# Reading a nanobody interface on a P-II nitrogen regulator

The starting design is a nanobody that lies against the helices of a P-II family nitrogen regulator from a Gammaproteobacteria bacterium, using its framework as well as its three CDR loops. All structures here are predicted, and every verdict on binding is computed from them rather than measured.

Target: MTIKRITAIVPVDMLETLERDLRRCGVPGVTVEPVQGYGKHPNYFRRDLMQNNARVILYAAAQRVDAIVAALVAGARAAGADAGILSVESIERLVSLADGRDVDASSLEQTE

Starting nanobody: EVQLVESGGGLVQAGGSLRLSCVASGINSDLEVVAWYRQPPGNERDWVATILGAHAVEADSVKGRFTVSRDNAKNTLYLQMNSLEPEDTATYYCWDQSRNIWGQGTLVTVSS

Structure prediction before any mutation:
Amino acid sequence: MTIKRITAIVPVDMLETLERDLRRCGVPGVTVEPVQGYGKHPNYFRRDLMQNNARVILYAAAQRVDAIVAALVAGARAAGADAGILSVESIERLVSLADGRDVDASSLEQTE
Amino acid sequence: EVQLVESGGGLVQAGGSLRLSCVASGINSDLEVVAWYRQPPGNERDWVATILGAHAVEADSVKGRFTVSRDNAKNTLYLQMNSLEPEDTATYYCWDQSRNIWGQGTLVTVSS
Repeated sequence: MTIKRITAIVPVDMLETLERDLRRCGVPGVTVEPVQGYGKHPNYFRRDLMQNNARVILYAAAQRVDAIVAALVAGARAAGADAGILSVESIERLVSLADGRDVDASSLEQTE
Repeated sequence: EVQLVESGGGLVQAGGSLRLSCVASGINSDLEVVAWYRQPPGNERDWVATILGAHAVEADSVKGRFTVSRDNAKNTLYLQMNSLEPEDTATYYCWDQSRNIWGQGTLVTVSS
């Protein structure tokens, strides 16, 4: 069973919505990193045109990826978002530092 | 225990239409994020569409032909399939993404 990494870059005002929708998809955890960039909606109040974004990283079983991506797109549309991107990447290995074992794709499901 | 039951499959001629239903039952069976998948004969399951709330995203291969909707009062998700092609022949499943629960599937056969 193959594991993929999903990385989303979204405006910071979308972060709460994205995190909520990921929990609704059964994604148990994400990593969030503040970033800056410019694109469709530059910040014209800054000389460098940068706006504040968040980079959100998560891992999922390959067979769940299309459905997770679709749910995030649906959630972004519901929130009126018109910016943001995500990528899906294959990873060779995912290891838990807690026990030194390779992560099983089934362990990436939501925990209660 | 939550259960999902698909219905509405059958034999239809190319160019025809079918409407599939996915009914959730059981305690705490409210649908939040639900996906439709299909499994063509001899192939793996392919993602078809996802709905989050009132917002749906469809796979490119079915965009414009398939529409997802829901009736929250009946706890039911629908997949309206128009302009069916023989390549749409598959067993169609609904999937509750948050609970990781699948229905039993309903067979759709599109004849040329």

Numbering runs sequentially along each chain, not by an antibody scheme. The binder's Y37 hydrogen-bonds to the backbone of target Q63, and its W47, T50, H55, V57, W95 and Q97 line the alanine-rich target helix from R64 to A78. Binder L52 spans that helix and target D21 on a neighboring one. There, binder E32 and V33 meet target R24, with E32 forming a salt bridge.

Each round mutates the best design so far, called the template, and is compared with it.

## CDR2 and the two helices

Round 1 changes H to R at position 55, V to T at position 57 and S to D at position 98. The histidine rests on target A74 and A78, the valine covers target A70, V73 and A74, and the serine grazes target R24 to G26 and Q110. The variant is predicted to bind far more weakly and is dropped. It cannot be placed reliably on the target, so contacts cannot show which mutation is responsible.

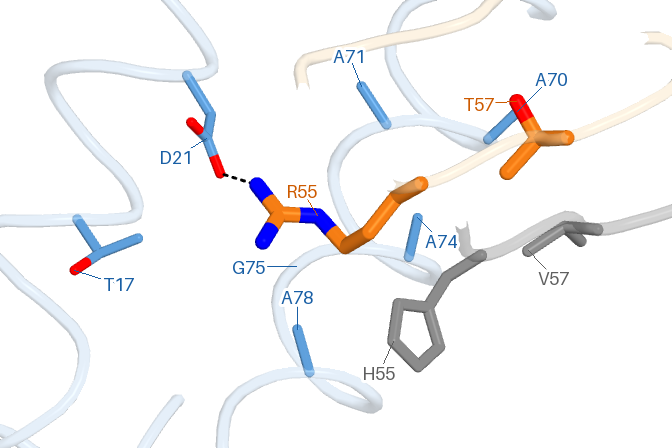
H to R at position 55 and V to T at position 57 near target A70, A74 and A78, with old side chains gray, new ones orange and target residues blue. Throughout, dashed lines are the polar contacts of just the one model drawn; the description keeps to bonds found in a majority of the models.

Round 2 changes G to D at position 53, where the glycine has no lasting contact with the target. This design comes out far ahead in the prediction and becomes the template. The aspartate forms a salt bridge with target R24, while binder E32 loses its packing against that arginine. Binder S98 gains a hydrogen bond to the backbone of target R24, and binder N100 gains one to target R64. The likely main benefit is added negative charge beside a positive side chain.

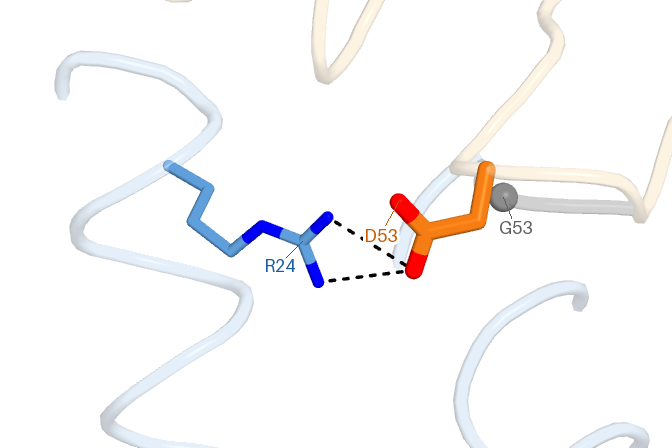
G to D at position 53, beside target R24.

In round 3 the mutation is H to N at position 55, replacing the ring that lies over target A74 and A78. Predicted binding is essentially unchanged, and the template keeps its histidine. The shorter asparagine reaches only target A74, binder L52 leaves target G75, and binder N100 loses its bond to target R64. None of the lost contacts appears essential.

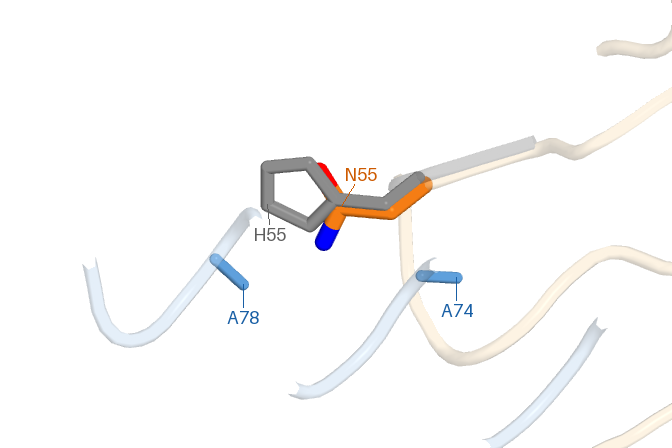
H to N at position 55, with target A74 and A78.

## CDR3, between the helices and the target's tail

Round 4 changes I to Y at position 101, which only brushes target E112. The variant comes out level in the prediction and is not kept. Tyrosine makes the same faint contact, probably because this position is peripheral. A new hydrogen bond from binder Q97 to the backbone of target A67 brings no evident advantage.

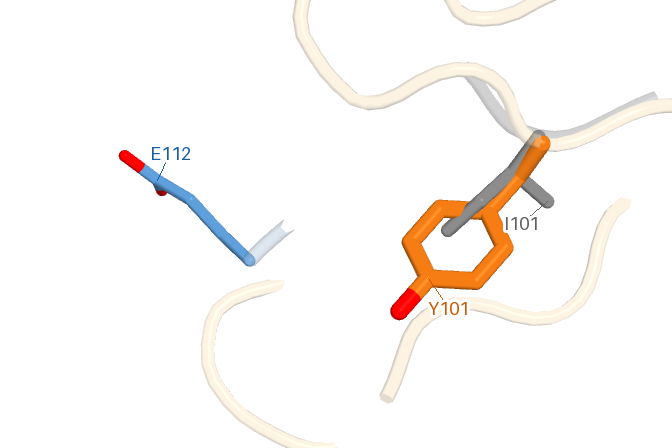
I to Y at position 101, near target E112.

Round 5 combines W to E at position 95, S to Q at position 98 and R to K at position 99. The tryptophan lies against target R64 and A67, the serine bonds to the backbone of target R24, and the arginine skims target T111 and E112. The prediction hardly moves, so the template stays. The glutamate makes only slight contact with target R64, while the glutamine meets target R24 and the lysine target E112. Binder Q97 gains a backbone hydrogen bond to target R64, and binder Y37 leaves target A67. Gains and losses may cancel.

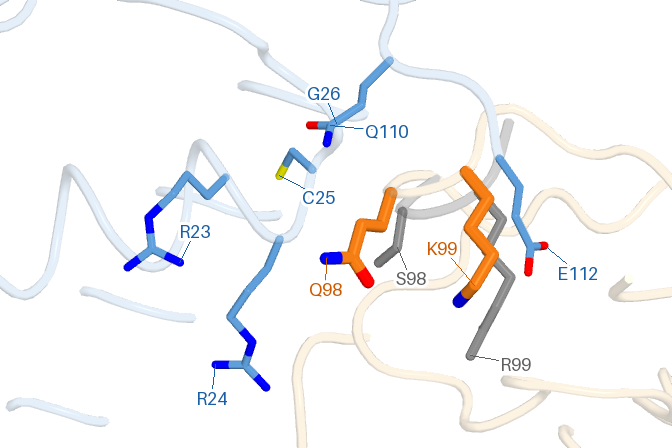
S to Q at position 98 and R to K at position 99, with target R24, Q110 and E112.

Round 6 changes Q to M at position 97, which sits against target C25 and A67. The result is predicted to bind more tightly and is the new template. Methionine keeps those neighbors and also reaches target I68, while binder T50 gains a hydrogen bond to the backbone of target A67. A flexible, nonpolar side chain plausibly suits this hydrophobic patch better than an amide, which must shed water to be buried.

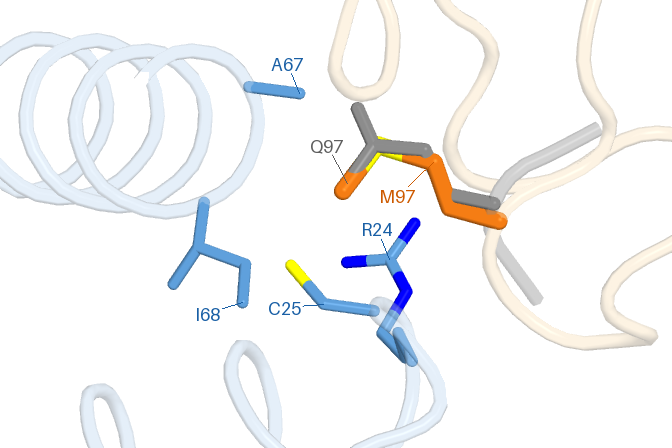
Q to M at position 97, among target C25, A67 and I68.

Round 7 tests S to K at position 98, whose backbone hydrogen-bonds to that of target R24. Predicted binding is about the same, and the mutation is not adopted. Lysine keeps the bond and also leans against the arginine. A bond between backbones needs no particular side chain, which may explain the tolerance.

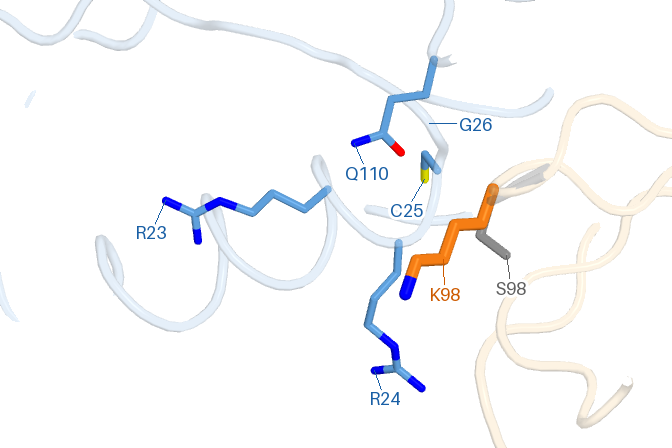
S to K at position 98, beside target R23 to G26 and Q110.

## CDR1 and its CDR3 neighbors

Round 8 changes S to A at position 29, which has no steady partner on the target. The prediction is a tie, leaving the template as it is. Alanine finds no partner either, so the hydroxyl presumably matters little to the interface.

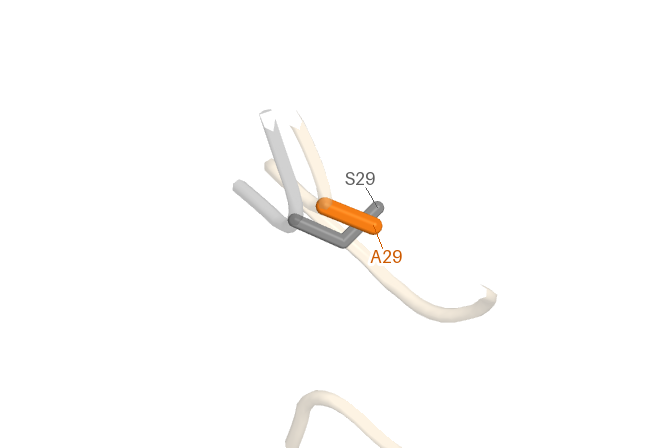
S to A at position 29, with no target residue near enough to draw.

Round 9 changes V to A at position 33, trimming a side chain that touches target R24. The variant is predicted to bind about as tightly as the template, which stays. Alanine contacts target C25 instead, and binder L52 loses touch with target A71. The packing seems to rearrange at little cost.

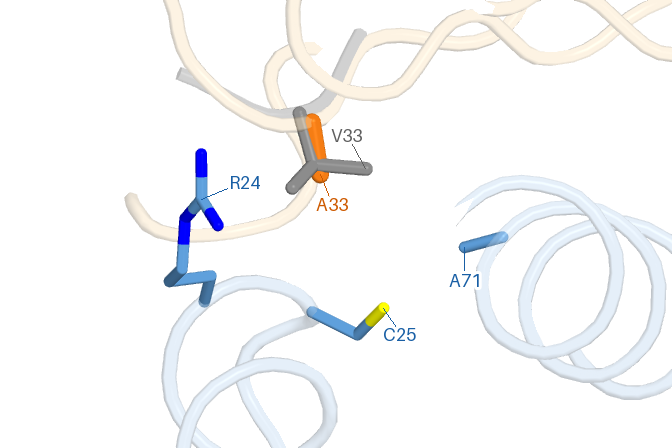
V to A at position 33, with target R24, C25 and A71.

Round 10 brings A to G at position 35, N to T at position 100 and I to G at position 101. The alanine and isoleucine lightly touch target A67 and E112, respectively, while the asparagine hydrogen-bonds to target R64 and E109. This variant falls far behind in the prediction and is discarded. Neither glycine holds a contact, threonine only grazes target E109 and T111, and binder T50 loses its bond to target A67. Lost hydrogen bonds and a backbone loosened by glycines could both contribute, but their effects cannot be separated.

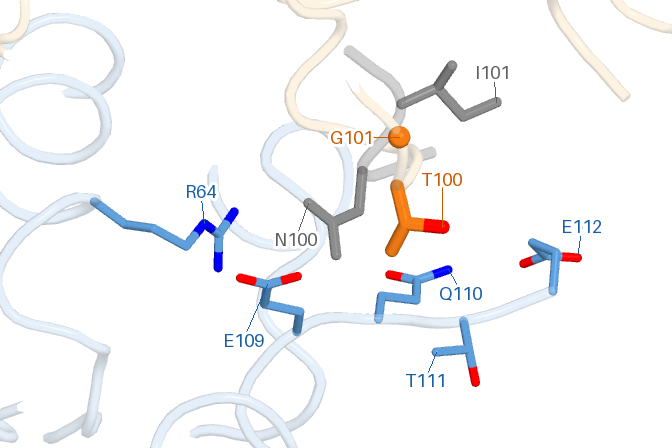
N to T at position 100 and I to G at position 101, with target R64 and E109 to E112.

Round 11 joins V to A at position 33, W to Y at position 95 and S to K at position 98. Beforehand, the valine and serine engage target R24, and the tryptophan rests on target R64 and A67. The combination comes out ahead in the prediction, and all three mutations enter the template. Tyrosine hydrogen-bonds to target R64, alanine meets target C25, and lysine adds packing against target R24. The backbone of binder M97 also bonds to target R64 as binder N100 releases it, and binder L52 leaves target A71. The mutations at 33 and 98 are each neutral alone, which points toward the tyrosine, although a joint effect remains possible.

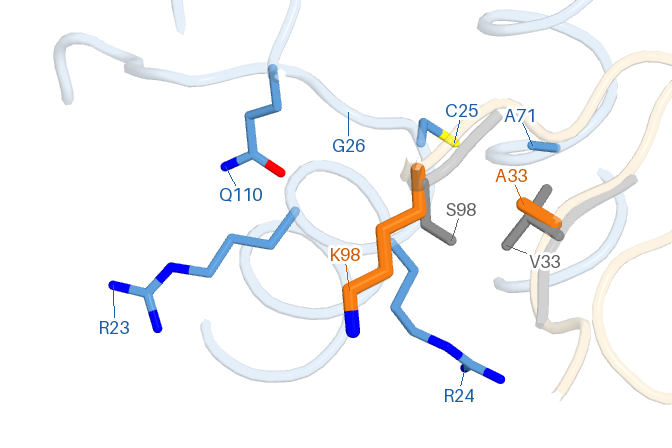
S to K at position 98 and V to A at position 33, around target R24, C25 and A71.

## Across the target's helical face

Round 12 changes E to M at position 32, L to F at position 52 and Y to K at position 95. The glutamate forms a salt bridge with target R24, the leucine contacts target D21 and R24, and the tyrosine bonds to target R64. Predicted binding is far weaker, and the template stands. No trustworthy arrangement of the complex emerges. Removing an acid near one arginine and adding a base near another may be unfavorable, but no contacts confirm this.

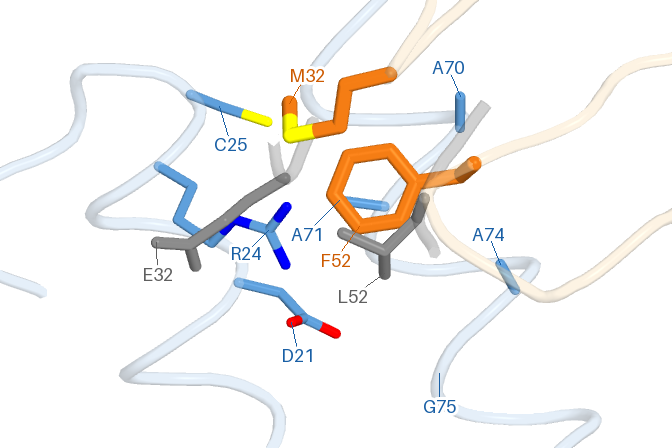
L to F at position 52 and E to M at position 32, with target D21, R24 and A71.

Round 13 changes H to L at position 55, over target A74 and A78. The design comes out neither ahead nor behind in the prediction, so histidine remains. Leucine covers the same alanines and extends to target R77. With asparagine also tolerated, this site seems to accept polar and nonpolar uncharged residues.

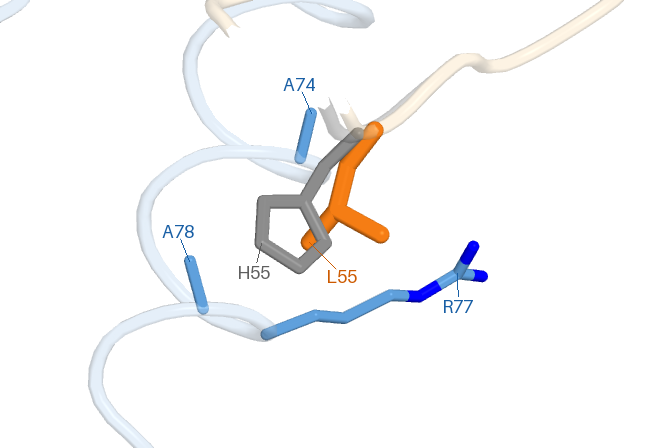
H to L at position 55, with target A74, R77 and A78.

Round 14 combines A to Q at position 33, L to F at position 52 and Y to N at position 95. The alanine touches target C25, the leucine target D21 and R24, and the tyrosine target R64. The variant is predicted to bind much more weakly and is set aside. Glutamine shifts to target R24, phenylalanine adds target A71, A74 and G75, and asparagine holds no contact. Binder Y37 loses its packing with target A67, and binder T50 loses its hold on target A67 and A70. The larger residues may pry the binder off the helix, or the missing bond to target R64 may matter. More contact at one position does not guarantee a better interface.

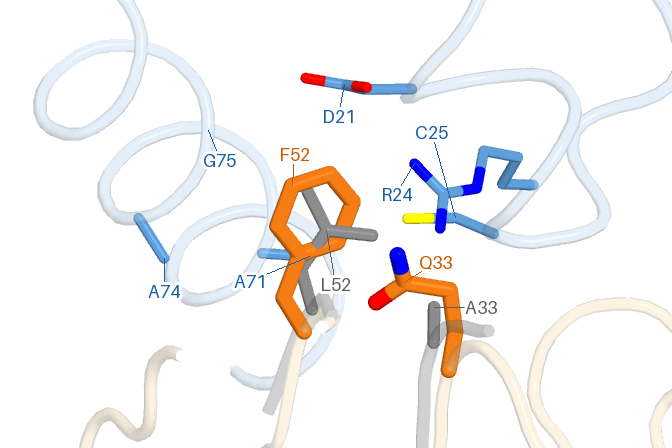
L to F at position 52 and A to Q at position 33, among target D21, R24, C25 and A71.

Round 15 changes K to R at position 98, which lies along target R24 and shares a backbone hydrogen bond with it. Predicted binding holds steady, and lysine is retained. Arginine reproduces both interactions, as might be expected of a similar side chain, although binder L52 slips away from target R24.

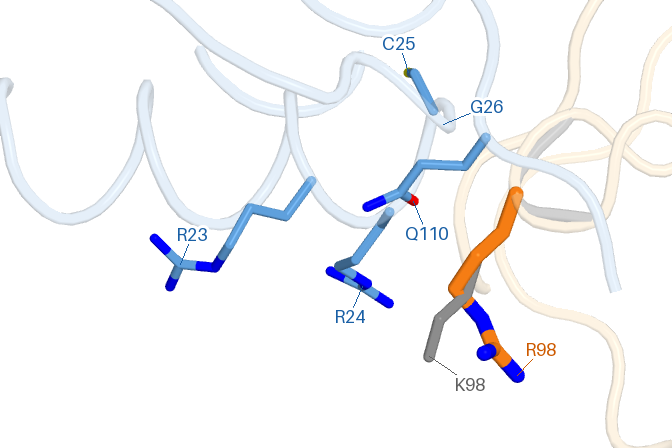
K to R at position 98, beside target R23 to G26 and Q110.

Round 16 introduces V to F at position 57, Y to F at position 95 and R to L at position 99. The valine covers target A70, V73 and A74, the tyrosine bonds to target R64, and the arginine skims target Q110 to E112. This design comes out behind in the prediction and is not kept. Binder F57 misses target A74, binder F95 only brushes target R64, and the leucine remains marginal. Losing the tyrosine hydroxyl is a plausible cause, as is extra bulk against the helix, but neither is isolated.

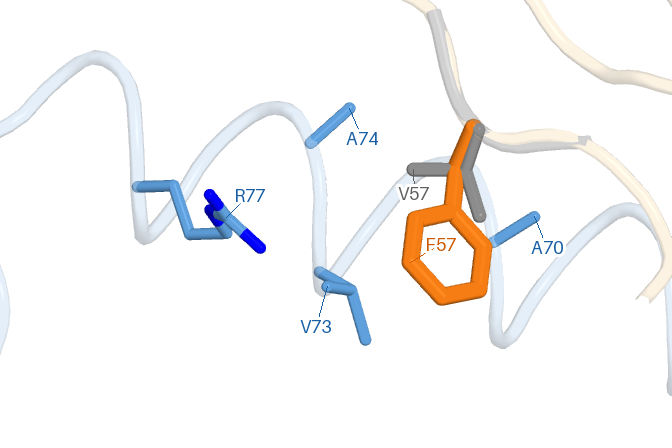
V to F at position 57, with target A70, V73, A74 and R77.

Round 17 changes L to I at position 52, next to target D21 and R24. The two designs are about even in the prediction, so leucine stays. Isoleucine has the same partners, suggesting that the different branching matters little.

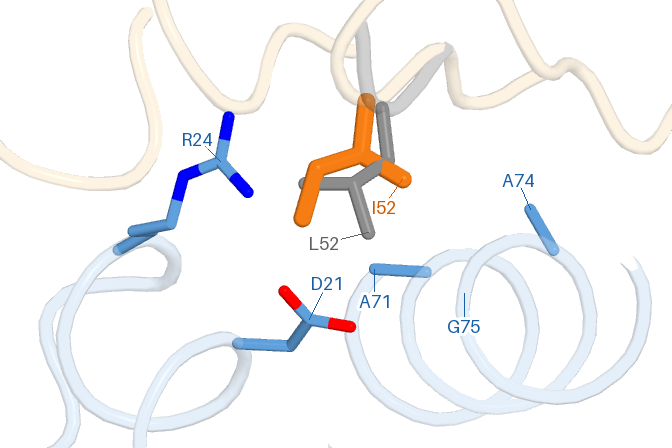
L to I at position 52, near target D21 and R24.

## The interface as a whole

The best design is the template from round 11, which is predicted to bind far more tightly than the start and has a confidently modelled interface. Its new residues are A33, D53, Y95, M97 and K98.

Final nanobody: EVQLVESGGGLVQAGGSLRLSCVASGINSDLEAVAWYRQPPGNERDWVATILDAHAVEADSVKGRFTVSRDNAKNTLYLQMNSLEPEDTATYYCYDMKRNIWGQGTLVTVSS

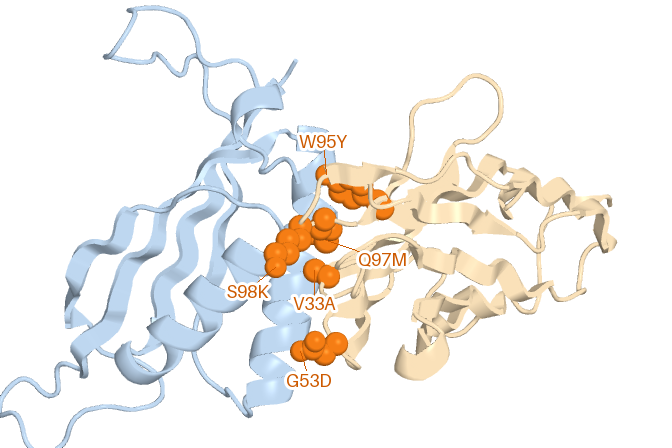
The final complex, with the target pale blue, the binder pale orange and side chains that differ from the start as orange spheres.

The predictions favor a binder that pairs with the target's exposed arginines and covers the nonpolar surface beside them. At target R24, they favor an acid at binder position 53, the clearest single gain, alongside binder E32. Binder position 98 bonds there through its backbone and accepts serine, lysine or arginine. Against target C25, A67 and I68, methionine is preferred to glutamine at binder position 97. At target R64, a hydrogen-bonding tyrosine at binder position 95 belongs to the best combination, though it is never tested alone.

Binder Y37, W47, T50 and V57 carry the contact along the alanine-rich helix with aromatic and compact side chains, while binder N100 bonds to target E109. Leucine or isoleucine serves at binder position 52, and histidine, asparagine or leucine at 55.

The warnings all come from combined mutations and are therefore less certain. The predictions disfavor designs that put phenylalanine at binder position 52 or 57 while giving up Y95, that add glycines at 35 and 101 while replacing N100, or that combine new charges at 55 and 98 with a polar residue at 57.